Nanobody variants against a bacterial arylsulfatase regulatory protein

Target, arylsulfatase regulatory protein: MTRTEMLEIMKRLDARANGLLLTGASDIDLLGGMFDLMPDFKALLDSPYNGEIEANARRFPGLYRYGVMLSNVAEGIADGAIRVPR

Starting nanobody, numbered sequentially along the chain: QVQLVESGGGLVQAGGSLRLSCAASGFTSNILYMHWYRQAPGKEREWVAAISGSDGSTHYADSVKGRFTISRDNAKNTVYLQMNSLKPEDTAVYYCNVSKRRTELSTSNYWGQGTQVTVSA

Structure prediction before any mutation:
Amino acid sequence: MTRTEMLEIMKRLDARANGLLLTGASDIDLLGGMFDLMPDFKALLDSPYNGEIEANARRFPGLYRYGVMLSNVAEGIADGAIRVPR
Amino acid sequence: QVQLVESGGGLVQAGGSLRLSCAASGFTSNILYMHWYRQAPGKEREWVAAISGSDGSTHYADSVKGRFTISRDNAKNTVYLQMNSLKPEDTAVYYCNVSKRRTELSTSNYWGQGTQVTVSA
Repeated sequence: MTRTEMLEIMKRLDARANGLLLTGASDIDLLGGMFDLMPDFKALLDSPYNGEIEANARRFPGLYRYGVMLSNVAEGIADGAIRVPR
Repeated sequence: QVQLVESGGGLVQAGGSLRLSCAASGFTSNILYMHWYRQAPGKEREWVAAISGSDGSTHYADSVKGRFTISRDNAKNTVYLQMNSLKPEDTAVYYCNVSKRRTELSTSNYWGQGTQVTVSA
């Protein structure tokens, strides 16, 4: 992933997330509405630029919010607070 | 406890060199990347360089390629930034960042408090 590709991915994720949040989207709505972009988000996390989400949260507030939501869900699963269906 | 301690900042003349260090403690495994970021007054925090925790591959911002070198010492859990041919526009607070894998869709990021680098004309 190049830095230009990284910036394009961040912009696309942020624009989608901000659009959903402006309509009053819940966490479930955000998960569903971002589902087709989840591979792009994972690629960003695996990249050498994965600190950019936190470093530039003001520039990409929707992307930051999406990342925080996914991190909270993951912690809930790890702690056993959220049951994963079989 | 995860702790990051940066050092090596200071005042240097243009054309000079500095070596930044970031000592990381409390990490045992799952490091994805170790990074350097910088932030000049009134500007956003800027990505500078990264080194992979897995294969040691290095990545640089275009503005620093050929002048800066990121490296690490795995035995000491320390990352370095060798900064050569310094310019006044390199003046910033330099931050160390370590990213660690948590899940398929999440990472934990740890930041140091920063070290000031000032490059005078």

All structures and binding effects here are computed estimates that only experiments could confirm.

1. Q: What does T107I in the binder's CDR3 do? A: It is predicted to stabilize the complex. T107 packs against target L45; I107 keeps that contact and also reaches target N50, while binder Y37 gains packing on target E52. The larger, nonpolar side chain probably fills this spot better. This variant becomes the parent.

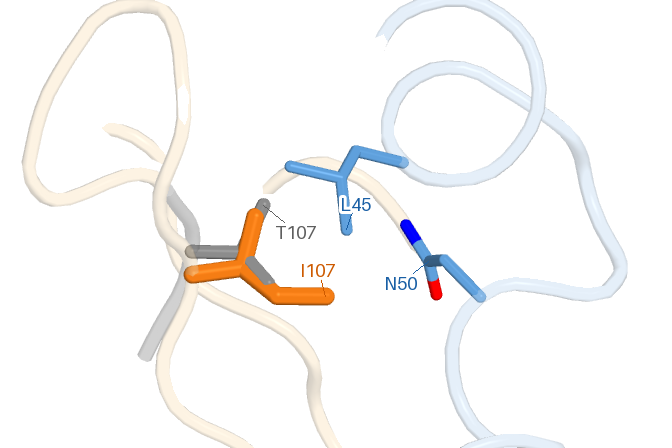
T107I beside target L45 and N50, with the old side chain gray, the new one orange and target residues blue. Dashes in these pictures mark polar contacts in a single prediction; some don't hold up in repeat predictions, and the text doesn't count them.

2. Q: How does Y33V in CDR1 fare with R102K and N109T in CDR3? A: The variant ranks far worse. Y33 lies against target S47 and P48, but valine reaches only P48. K102 preserves the salt bridge to target E75. T109 hydrogen-bonds to target E54 but loses asparagine's bond to the target N50 backbone. Either loss could matter, and the parent stays.

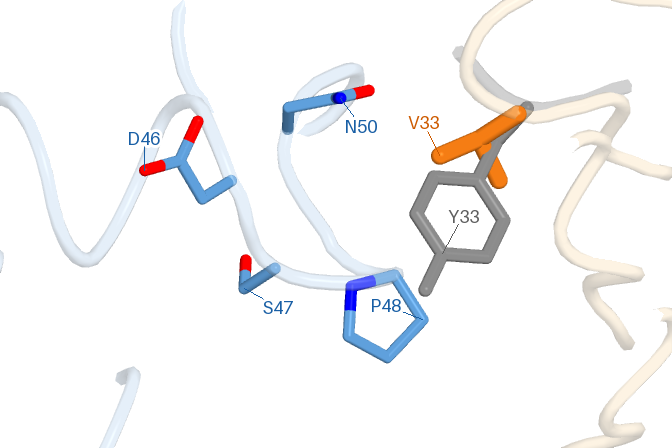
Y33V near target D46, S47, P48 and N50.

3. Q: What follows from S108R in CDR3? A: The ranking hardly moves. Neither serine nor arginine makes lasting contact with the target here, so the added charge seems to go unused. The change is not kept.

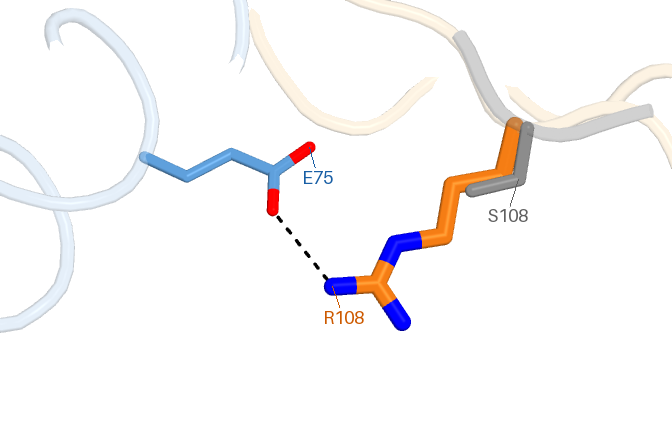
S108R with target E75.

4. Q: Does D55G in CDR2 matter? A: Predicted binding is about the same. Neither residue engages the target, which may be why removing the acid has little effect. The parent keeps D55.

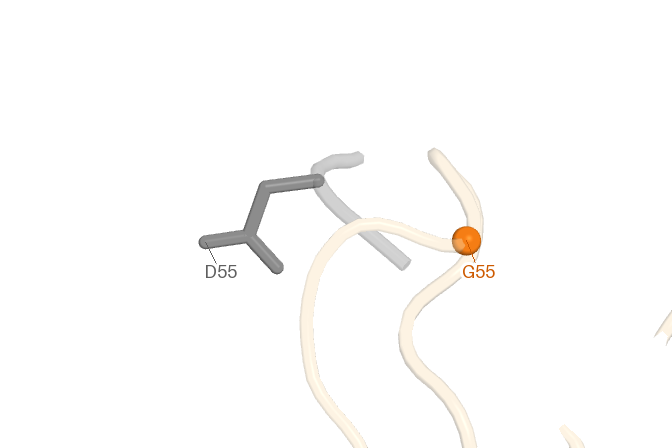
D55G, with the old binder laid onto the new pose and no target residue close enough to draw.

5. Q: What is the effect of E104Q in CDR3? A: The calculation shows no clear preference. E104 packs against target K42 and forms a salt bridge with it, whereas neutral glutamine only grazes it. That charge pair appears dispensable, though E104 stays.

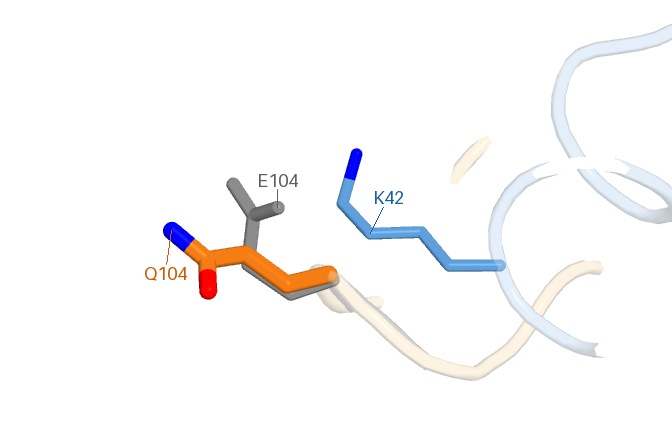
E104Q beside target K42.

6. Q: How do I107V and N109R in CDR3 perform together? A: They are predicted to weaken binding greatly. The shorter V107 holds target L45 but no longer reaches N50. R109 keeps the bond to the target N50 backbone and adds a further bond to N50, packing on G51 and a salt bridge with E54. However, binder Y37 and W111 lose their packing on target E52 and A55, respectively, perhaps because arginine crowds the area. Both changes are dropped.

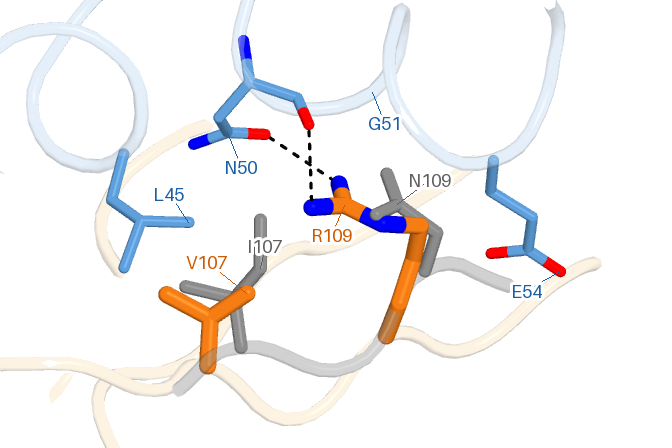
N109R and I107V with target L45, N50, G51 and E54.

7. Q: What happens with S99R in CDR3? A: It is strongly disfavored by the calculation. The small S99 hydrogen-bonds to target N50, while the arginine variant cannot be placed reliably on the target. There is probably too little room for so long a side chain, and serine stays.

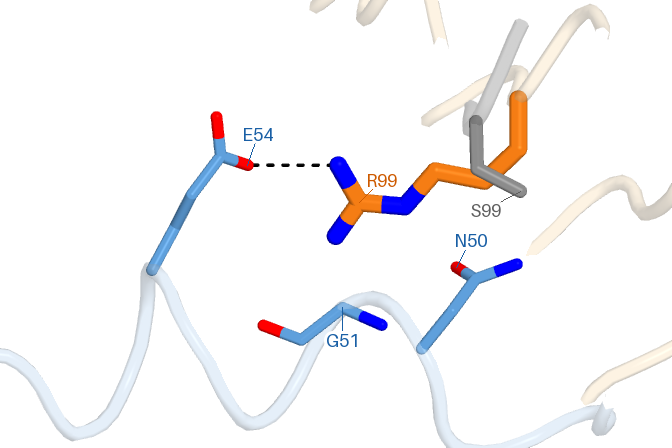
S99R near target N50, G51 and E54.

8. Q: How does L32F in CDR1 compare with the parent? A: It is predicted to bind more weakly. Leucine brushes target L45 and N50, whereas phenylalanine rests against target D46. A rigid aromatic ring may suit this acidic neighbor poorly, so the added packing need not help. The change is discarded.

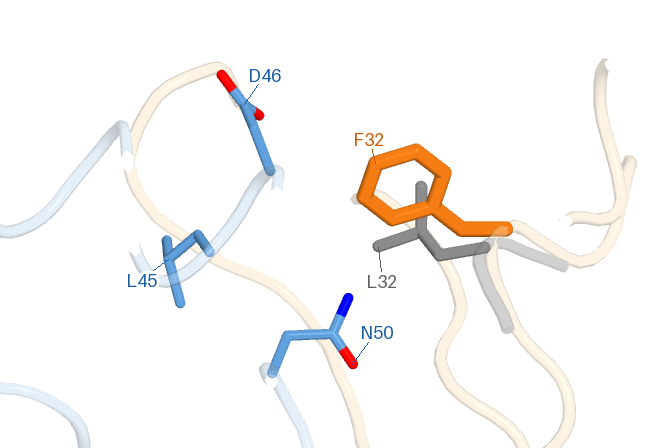
L32F with target L45, D46 and N50.

9. Q: What comes of pairing Y33L in CDR1 with L105P in CDR3? A: The pair ranks far worse. In the parent, Y33 covers target S47 and P48, and L105 sits against target M38 and K42. The variant has no dependable modelled pose. Losing the ring or constraining the loop with proline could each be responsible, and neither change is kept.

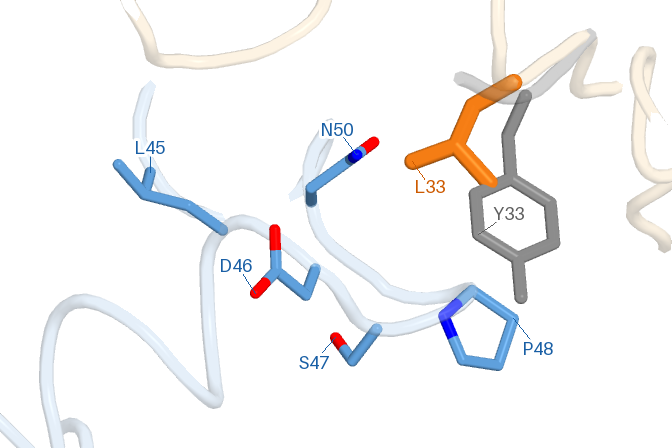
Y33L, with the variant laid onto the earlier design's pose, near target L45, D46, S47, P48 and N50.

10. Q: What do L32M in CDR1, G56D in CDR2 and S108R in CDR3 do together? A: The variant is predicted to bind more tightly. Flexible M32 lightly touches target D46 as well as L45 and N50, and binder position 56 stays out of contact. R108 now forms a salt bridge with target E75. That could help, but S108R alone made no clear difference, so no single change can take the credit. All three enter the new parent.

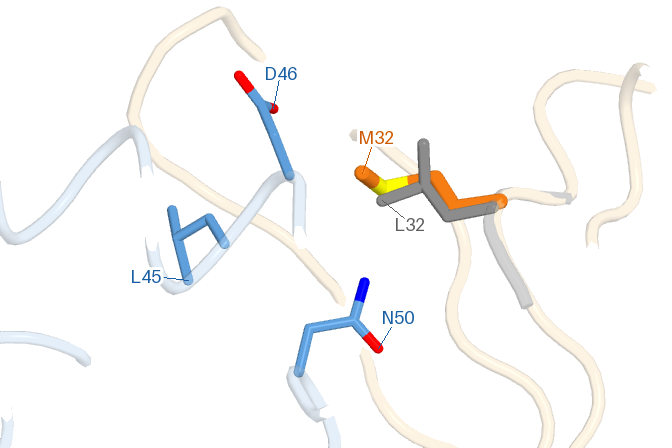
L32M with target L45, D46 and N50.

11. Q: How does N109R fare alone on this parent? A: It is predicted to destabilize the complex severely. Arginine again keeps the bond to the target N50 backbone, makes further contact with N50 and forms a salt bridge with target E54. Binder M32, Y37 and R102 gain contacts, while T103 loses target A74. These contacts do not explain the drop, but a favorable charge pair is evidently not enough. N109 stays.

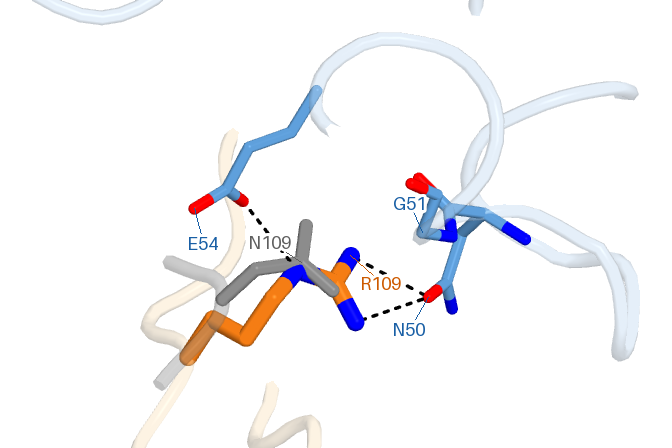
N109R with target N50, G51 and E54.

12. Q: What about S52N in CDR2? A: The variant ranks about level with the parent. Neither small polar residue holds a contact with the target, so the interface probably gains and loses little. Serine is retained.

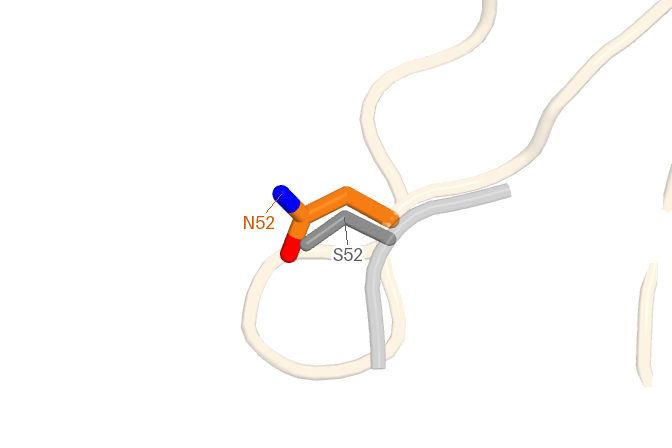
S52N, with no target residue near enough to show.

13. Q: What results from M32L in CDR1 with N109T in CDR3? A: The combination is heavily disfavored by the calculation. L32 gives up the light touch on target D46, and T109 again trades the target N50 backbone bond for one to E54. Binder R102 gains packing on target E75, but W47 loses its bond to the target P48 backbone. Leucine served in earlier parents, so suspicion falls on threonine, although it is never tested alone. The parent stands.

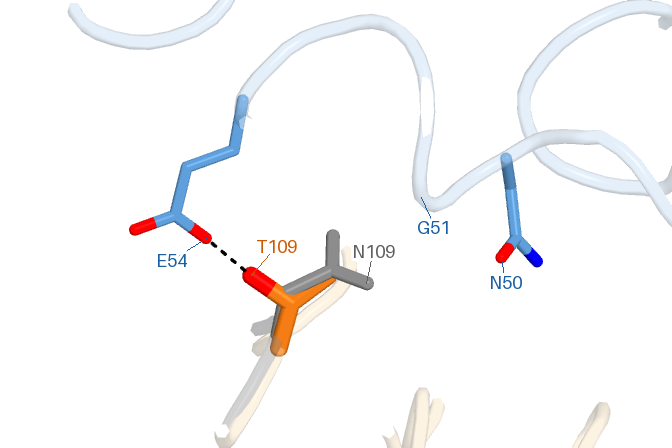
N109T with target N50, G51 and E54.

14. Q: How do M32K in CDR1 and R108D in CDR3 affect the complex? A: Predicted binding becomes much weaker. K32 only skims target D46, leaving L45 and N50. D108 cannot form arginine's salt bridge with target E75 and might be repelled by it. Binder W47 also loses its bond to the target P48 backbone. The effects cannot be separated, and both changes are dropped.

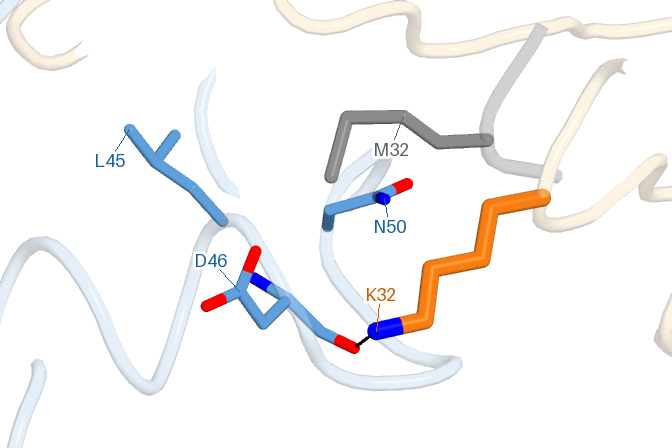
M32K near target L45, D46 and N50.

15. Q: What does Y33P in CDR1 do? A: It ranks far worse. Tyrosine's packing on target S47 and P48 gives way to a complex that cannot be modelled with confidence. Together with the valine and leucine variants, this suggests that the broad aromatic ring matters, though proline may also distort the loop. Y33 stays.

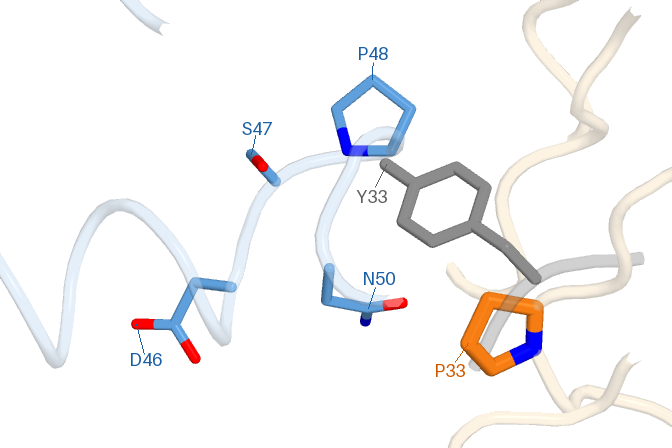
Y33P near target D46, S47, P48 and N50.

16. Q: How do K100V and L105W in CDR3 compare with the parent? A: They are predicted to strengthen binding. Binder position 100 makes no steady contact either way. W105 keeps leucine's packing on target M38 and K42 and extends to L70, plausibly covering more nonpolar surface. Binder R102 gains packing on target E75, T103 shifts from target A74 to E75, and R101 comes near the like-charged target K42. Tryptophan is the likelier contributor, but it is not tested alone. Both changes are kept.

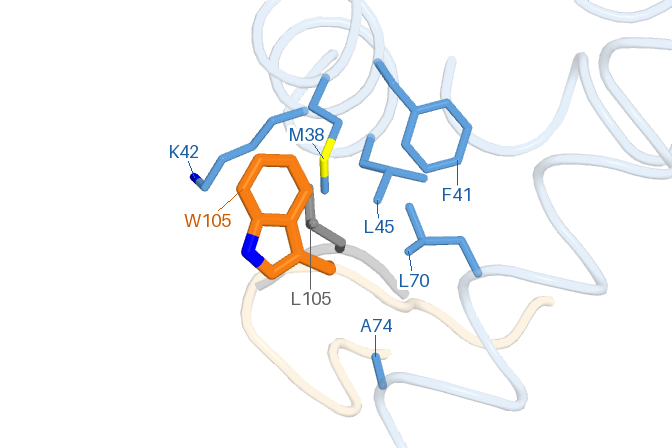
L105W among target M38, F41, K42, L45, L70 and A74.

The best design is variant 16, which carries L32M, G56D, K100V, L105W, T107I and S108R. It ranks far better than the start, and its interface is predicted with confidence.

Its sequence: QVQLVESGGGLVQAGGSLRLSCAASGFTSNIMYMHWYRQAPGKEREWVAAISGSDDSTHYADSVKGRFTISRDNAKNTVYLQMNSLKPEDTAVYYCNVSVRRTEWSIRNYWGQGTQVTVSA

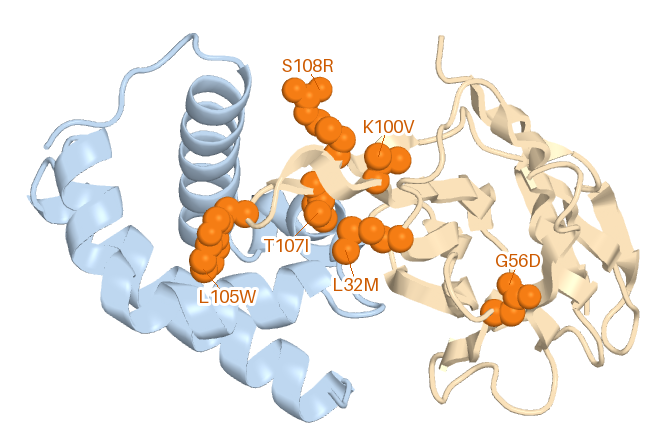
The whole final complex, with the target pale blue, the binder pale orange and side chains that differ from the start as orange spheres.

For this target, the predictions favor substantial nonpolar side chains in CDR3: isoleucine at 107 against target L45 and N50, and probably tryptophan at 105 against target M38, K42 and L70. They also favor aromatic Y33 over target S47 and P48, with compact polar S99 and N109 bonding to target N50.

Binder H35, Y37, W47 and W111 support the modelled interface along target P48 to A55, though none is varied. Binder R101 pairs with target D46, and R102 and R108 with target E75, but their individual value is unproven. The changes tried at binder 52, 55 and 104 matter little.

The calculation disfavors arginine at 99 or 109, phenylalanine at 32 and proline at 33. Valine or leucine at 33, threonine at 109, valine at 107, proline at 105, lysine at 32 and aspartate at 108 also call for caution, although each appears only in combination.